User: The target is a PqqD family protein from Bacillus. Where does this nanobody sit on it?

Target: MNIKQPNIIRNIKLTESDDEGVLLDIENGTYYGLDEVGLDIWKLIEQKKGFDDILKIISETYNTSHYEVIRDIEIFLKELKNKGLISWS

Starting nanobody: QVQLVESGGGLVQAGGSLRLSCAASGFTDTPYGAYWYRQAPGKEREWVAAIGLSSRFLEYADSVKGRFTISRDNAKNTVYLQMNSLKPEDTAVYYCYVYDGDEYWGQGTQVTVSA

Co-folded model of the target and the binder:
């Protein structure tokens, strides 16, 4: 297993309101909704945080155990990758 | 096709040690998390330990903390569970688990700890 960092690979504009967010893919006009946790994760990806740092920050922010958060973050990131919004490096 | 193959189980006396291995293959994208679960006869499957891609994020169930150590060798795509100070209560089938678009479980390896 290799350590990977999520990287944004589309031209995305983030709009925030009331702890939620919307991602707009500028080139194809698609919108993606983000809840509070998804918004937090997206911002950490924008800051070039790797998976380990995202895990630490999210588990501390929401006071949850690591083993539950690892799976949830991995599901979310794989969804972003499947939508073509991120890749690994 | 994703495959997980556990090995290293067996019969051991209380106080003894075993080291389990989980060899993983077939992933399109390497899963970040790897997990050990166990299931004793007549009980629900329970989480035992988790590890992230780096060894920095390790977590254990309270019942095994201090006795079990999860580790991984990313070059071999293998996850390990070192089990020390084994107790009869640790008797179970041990499963490795990963998520990669779907849930993947190994077939399990039996650990039996005799008094």
């Amino acid at each position: 297993m290799n350590i990977k960092q999520p990287n944004i690979i589309r031209n995305i504009k983030l709009t925030e309101s009331d702890d939620e967010g919307v991602l707009l893919d500028i080139e194809n006009g698609t919108y993606y909704g983000l809840d509070e946790v998804g918004l937090d994760i997206w911002k950490l990806i924008e800051q070039k945080k790797g998976f380990d740092d995202i895990l630490k920050i999210i588990s501390e922010t929401y006071n949850t155990s690591h083993y539950e958060v690892i799976r949830d973050i991995e599901i979310f990131l794989k969804e972003l990758k499947n939508k073509g919004l991120i890749s690994w490096s | 096709q994703v495959q997980l193959v556990e090995s290293g189980g067996g019969l051991v006396q209380a106080g003894g040690s075993l080291r389990l291995s989980c060899a993983a293959s077939g992933f399109t994208d390497t899963p970040y998390g790897a997990y050990w679960y166990r299931q004793a006869p007549g009980k629900e499957r329970e989480w035992v330990a988790a590890i992230g891609l780096s060894s920095r994020f390790l977590e254990y169930a309270d019942s095994v903390k201090g006795r079990f150590t999860i580790s991984r060798d990313n070059a071999k795509n293998t996850v390990y569970l070192q089990m020390n100070s084994l107790k009869p209560e640790d008797t179970a089938v041990y499963y490795c688990y990963v998520y990669d678009g779907d849930e993947y479980w190994g077939q399990g390896t039996q650990v039996t700890v005799s008094a």

Reply: The site is mostly helical, spanning target Phe51 to Lys56 and His66 to Lys81, with Ile3, Lys4, Ser65 and Trp88 alongside. Numbering is sequential along each chain and follows no antibody scheme. All structures and binding outcomes here are computed predictions, not measurements.

User: What does the nanobody substitution p.Pro31Asp do?

Reply: Pro31, in CDR1, only grazes target Glu74. The substitution is predicted to diminish binding. The candidate has no reliable placement, so repulsion from Glu74 or a loosened loop is only a guess.

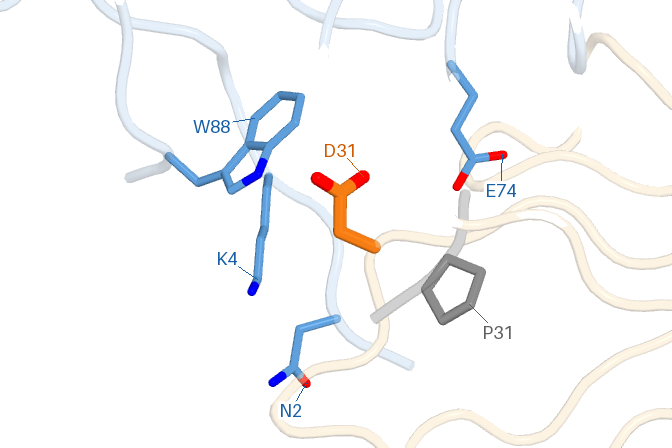
p.Pro31Asp laid onto the earlier pose, with the old side chain gray, the new one orange, and target Asn2, Lys4, Glu74 and Trp88 blue. Dashes in these pictures mark polar contacts in a single prediction; only those that persist from model to model count as bonds in the text.

User: How about p.Phe57Thr?

Reply: Phe57, in CDR2, rests against target Asp52, Leu55 and His66. The predicted effect is negative. The new contacts are uncertain, but threonine may be too small and polar to cover this patch.

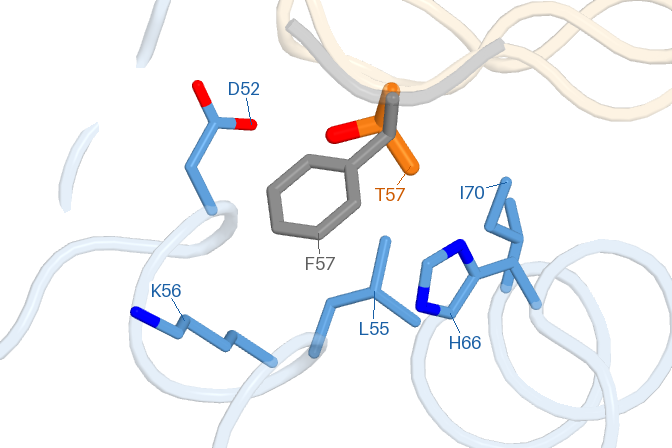
p.Phe57Thr overlaid on the earlier pose, near target Asp52, Leu55 and His66.

User: And p.Tyr35Lys?

Reply: Tyr35 of CDR1 lies against target Tyr67 and hydrogen-bonds to the backbone of Arg71. This candidate is less likely to bind, by the model. No dependable arrangement emerges, though a flexible, charged chain plausibly makes a poor replacement for the ring.

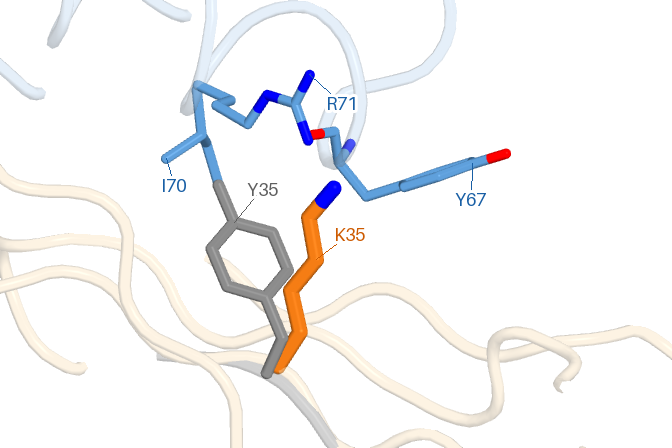
p.Tyr35Lys overlaid on the earlier pose, near target Tyr67, Ile70 and Arg71.

User: What happens with p.Gly33Tyr?

Reply: Gly33, in CDR1, hydrogen-bonds through its backbone to target Glu74. Tyrosine here is predicted to diminish binding. Its position is unresolved, but the large ring may crowd the target helix.

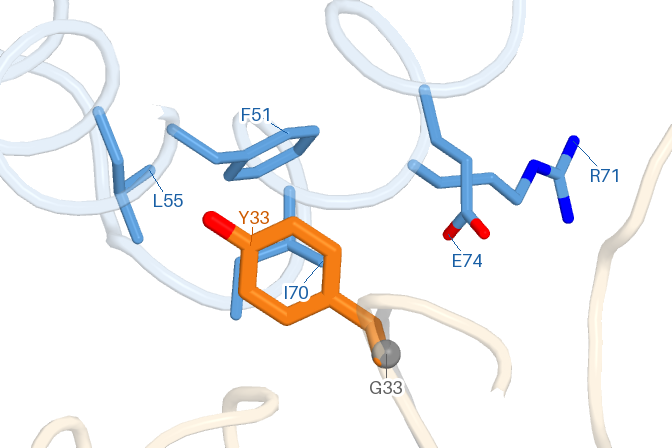
p.Gly33Tyr overlaid on the earlier pose, near target Phe51, Ile70 and Glu74.

User: What about p.Tyr35Phe?

Reply: This keeps the ring that meets target Tyr67 and removes the hydroxyl that bonds to the Arg71 backbone. The predicted effect is negative, so the starting nanobody remains the working design. The candidate cannot be placed with confidence, but both substitutions here suggest that the ring and hydroxyl are useful together.

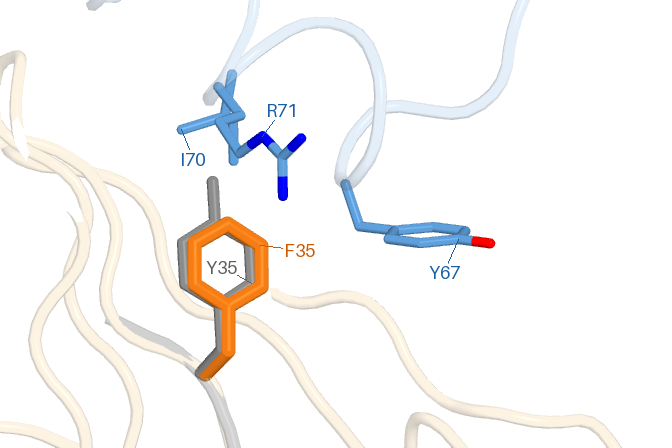
p.Tyr35Phe overlaid on the earlier pose, near target Tyr67, Ile70 and Arg71.

User: How does p.Gly52Thr fare?

Reply: Gly52, in CDR2, hardly reaches target Ile70. The substitution is predicted to boost binding greatly and enters the working design. Thr52 sits against Ile70, probably filling a gap.

Elsewhere, binder Asp29 gains a salt bridge to target Lys4 and a hydrogen bond to Trp88, and binder Tyr32 reaches target Leu55. Binder Ala50, Leu53 and Glu59 lose their packing with target Tyr67, Ile3 and Ser65, respectively.

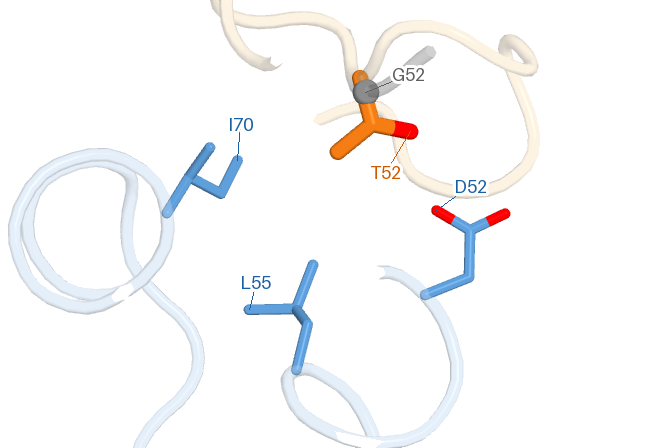
p.Gly52Thr with target Asp52, Leu55 and Ile70.

User: What does p.Tyr32Phe do?

Reply: Tyr32 of CDR1 now touches target Phe51, Asp52, Leu55, Ile70 and Glu74, with a side-chain hydrogen bond to Asp52 and a backbone one to Glu74. By the model, the candidate is more likely to bind, and Phe32 joins Thr52 in the working design.

The ring keeps Phe51 and Glu74, the backbone bond holds, and contacts form with target Lys4, Lys78 and Trp88. Losing the hydroxyl may free the ring to settle among these aromatic groups and lysine stems. Binder Asp29 gains contact with Lys78, and binder Tyr35 with Ile70, while salt bridges from binder Arg56 to target Asp53 and binder Asp100 to Lys78 disappear.

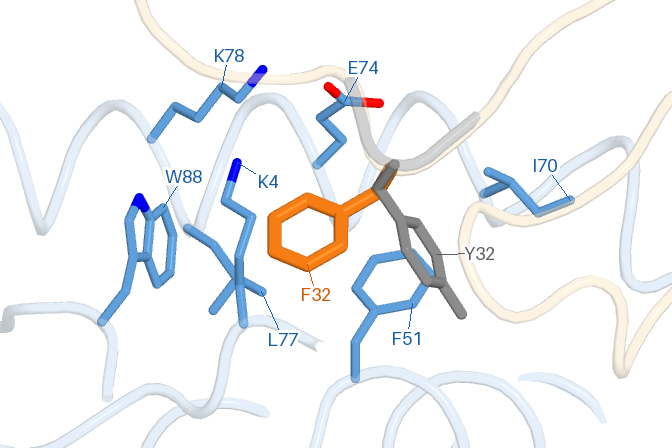
p.Tyr32Phe with target Lys4, Phe51, Glu74, Lys78 and Trp88.

User: And the charge reversal p.Arg56Glu?

Reply: Arg56, in CDR2, leans on target Asp52. The predicted effect is about neutral, and the working design keeps arginine. Glu56 scarcely meets Asp52, suggesting that this contact contributes little.

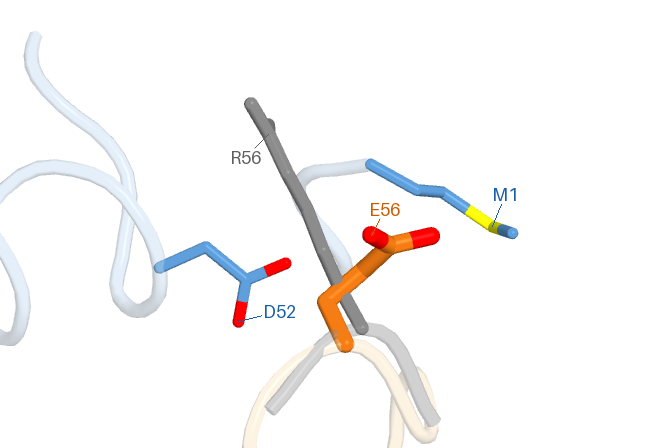
p.Arg56Glu with target Met1 and Asp52.

User: What about p.Phe32Lys?

Reply: Binder Phe32 nestles among target Lys4, Phe51, Glu74, Lys78 and Trp88. Lysine is predicted to diminish binding sharply. It keeps the other contacts but loses both target lysines, which its charge may repel. Binder Asp29 also lets go of Lys4 and Trp88, although binder Asp100 regains its bridge to Lys78.

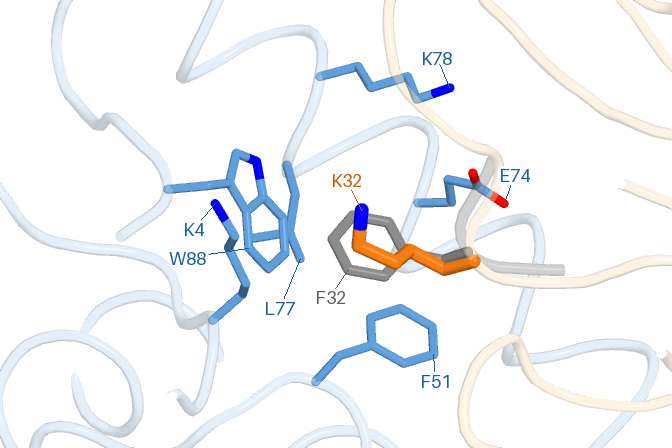
p.Phe32Lys with target Lys4, Phe51, Glu74, Lys78 and Trp88.

User: How does p.Gly33Ile compare with the working design?

Reply: Binder Gly33 still makes its backbone bond to target Glu74. The candidate is about as likely to bind, by the model, so glycine stays. The nanobody shifts, and Ile33 trades that bond for contact with target Ile70. Binder Asp29 loses its hold on target Lys78 and its bond to Trp88, but CDR1 gains contacts with target Asn2, Ile3 and Lys4. These may compensate in a way that the larger tyrosine, in the starting design, cannot.

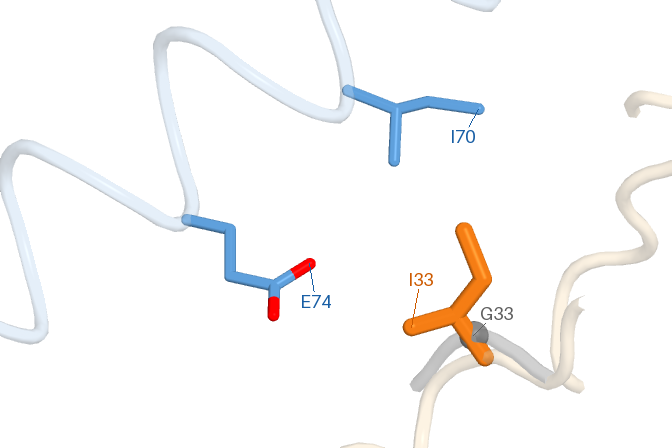
p.Gly33Ile with the old binder laid onto the new pose, beside target Ile70 and Glu74.

User: And p.Phe57Ile?

Reply: Binder Phe57 covers target Asp52, Leu55 and His66. Predicted binding is essentially unchanged, and phenylalanine is retained. Ile57 reaches the same residues plus target Lys56. Given the threonine result, nonpolar bulk seems to matter more than aromaticity, though the two candidates have different backgrounds.

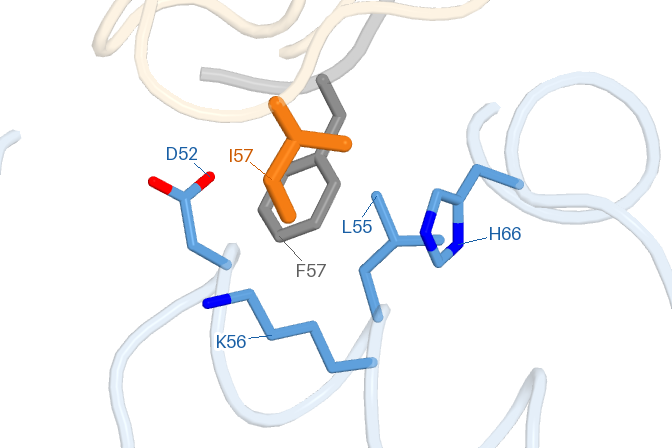
p.Phe57Ile with target Asp52, Leu55, Lys56 and His66.

User: What happens with p.Phe32Ile?

Reply: The binder's ring touches target Lys4, Phe51, Glu74, Lys78 and Trp88. Replacing it has a negative predicted effect. Ile32 no longer meets Lys78 or Trp88, probably because it is too short to span the pocket. Binder Thr30 gains a backbone bond to Lys78, while binder Tyr35 loses target Ile70.

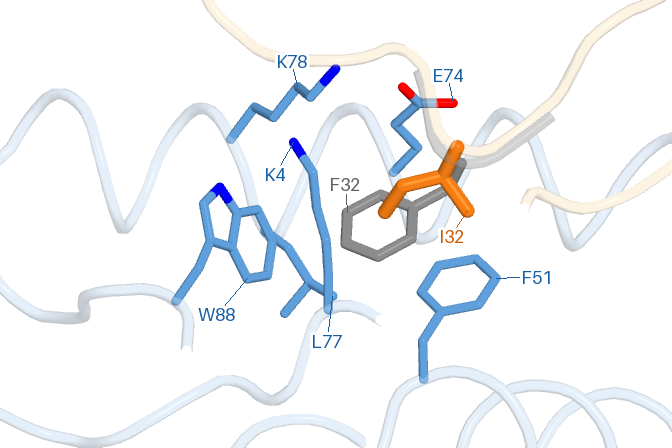
p.Phe32Ile with target Lys4, Phe51, Glu74, Lys78 and Trp88.

User: How about p.Thr52Ser?

Reply: Binder Thr52 presses against target Ile70. By the model, this candidate is far less likely to bind. Ser52 leaves Ile70 and only skims target Phe51 and Asp52. Binder Asp29 swaps target Lys4 and Lys78 for Lys81, while binder Phe32 and Asp100 pick up target Leu77 and Lys78, respectively. Since serine keeps the hydroxyl, threonine's methyl group is probably what both it and glycine are missing.

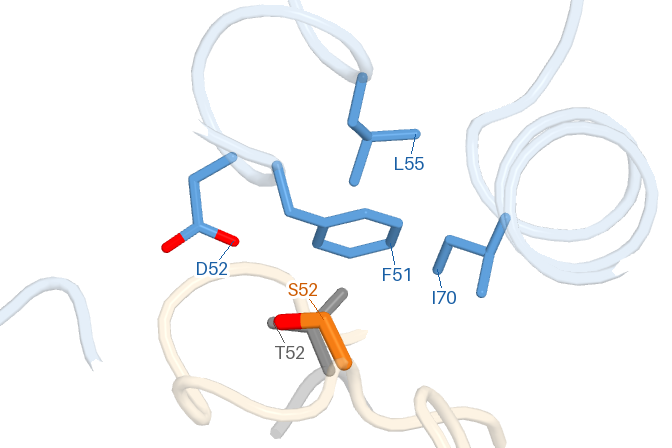
p.Thr52Ser with target Phe51, Asp52, Leu55 and Ile70.

User: What does p.Tyr99His do?

Reply: Tyr99, in CDR3, lies across target Glu74, Ile75 and Lys78, with a backbone hydrogen bond to Lys78. The predicted effect is strongly negative. His99 touches target Arg71 instead, and binder Asp29 loses target Lys4 and Lys78, despite new contacts from binder Phe32, Tyr35 and Asp100. The smaller, more polar ring likely covers this stretch of helix poorly.

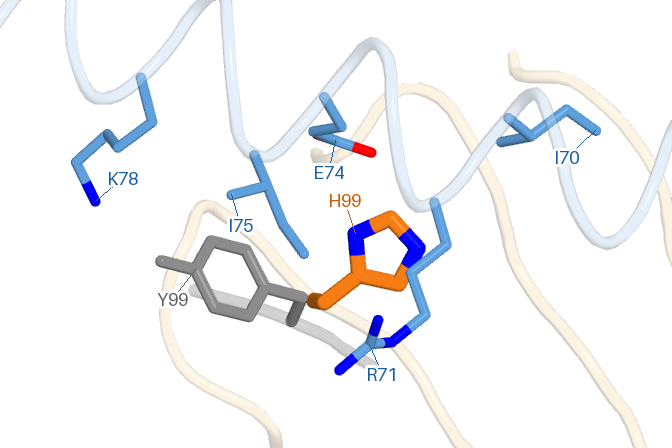
p.Tyr99His with target Arg71, Glu74, Ile75 and Lys78.

User: And p.Glu103Asp?

Reply: Glu103 of CDR3 forms a salt bridge with target Arg71. The predicted effect is negligible, and the working design keeps glutamate. Asp103 makes the same bridge, so charge appears to count more than length.

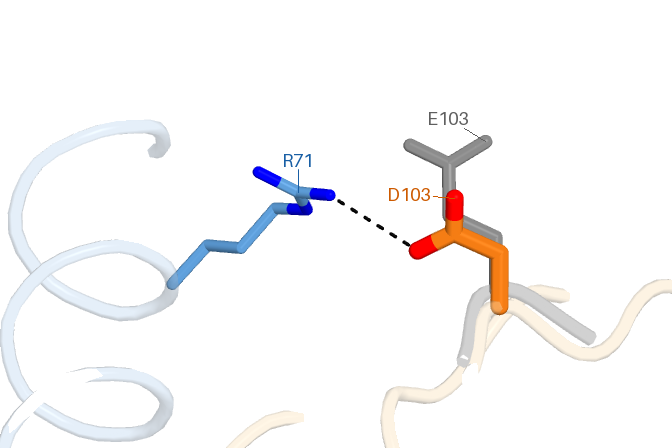
p.Glu103Asp with target Arg71.

User: How does p.Glu59Trp fare?

Reply: Glu59, in CDR2, contacts target Ser65. Tryptophan is predicted to diminish binding. It touches target Leu55, Tyr67 and Ile70 and hydrogen-bonds to the Ser65 backbone, yet the backbone bonds from binder Gly33 to target Glu74 and binder Tyr99 to target Lys78 vanish. Its bulk may gain local contact at the expense of the wider fit.

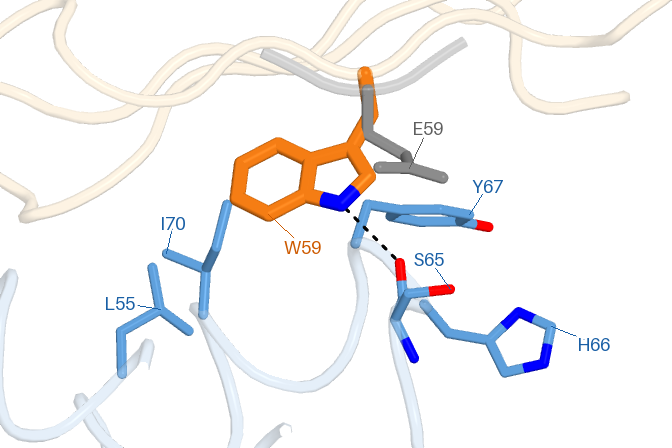
p.Glu59Trp with target Leu55, Ser65, Tyr67 and Ile70.

User: Which design comes out best overall?

Reply: The one carrying p.Tyr32Phe/p.Gly52Thr. By the model, it is far more likely to bind than the starting nanobody, and its interface is predicted with confidence.

Final nanobody: QVQLVESGGGLVQAGGSLRLSCAASGFTDTPFGAYWYRQAPGKEREWVAAITLSSRFLEYADSVKGRFTISRDNAKNTVYLQMNSLKPEDTAVYYCYVYDGDEYWGQGTQVTVSA

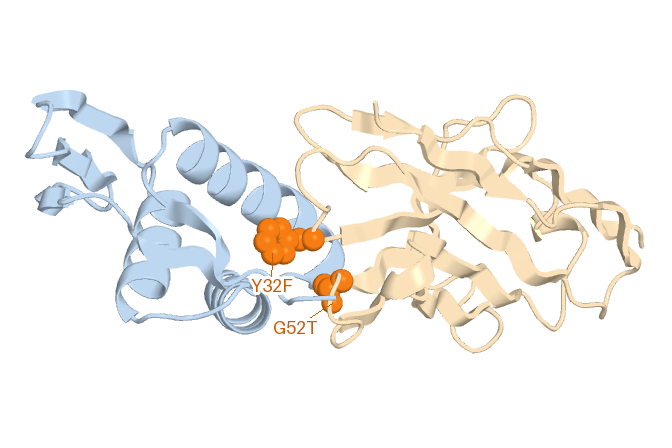
The whole final complex, with the target pale blue, the binder pale orange, and the p.Tyr32Phe/p.Gly52Thr side chains as orange spheres.

User: What does this target want from a binder?

Reply: The predictions favor close nonpolar cover of its helices. On the binder, that means threonine at 52 against target Ile70, phenylalanine at 32 reaching target Phe51 and Trp88, and tyrosines at 35 and 99 over target Tyr67 and Ile75, respectively. Position 57 suits a sizeable hydrophobic side chain, either phenylalanine or isoleucine.

Around this core, binder Asp29 pairs with target Lys4, and either acid at binder position 103 pairs with target Arg71. Binder position 56 tolerates a reversed charge.

The predictions argue against lysine or isoleucine at 32, glycine or serine at 52, histidine at 99, lysine or phenylalanine at 35, threonine at 57 and aspartate at 31. They also disfavor tyrosine at 33 and tryptophan at 59, where a large ring may disturb the fit of the rest of the interface.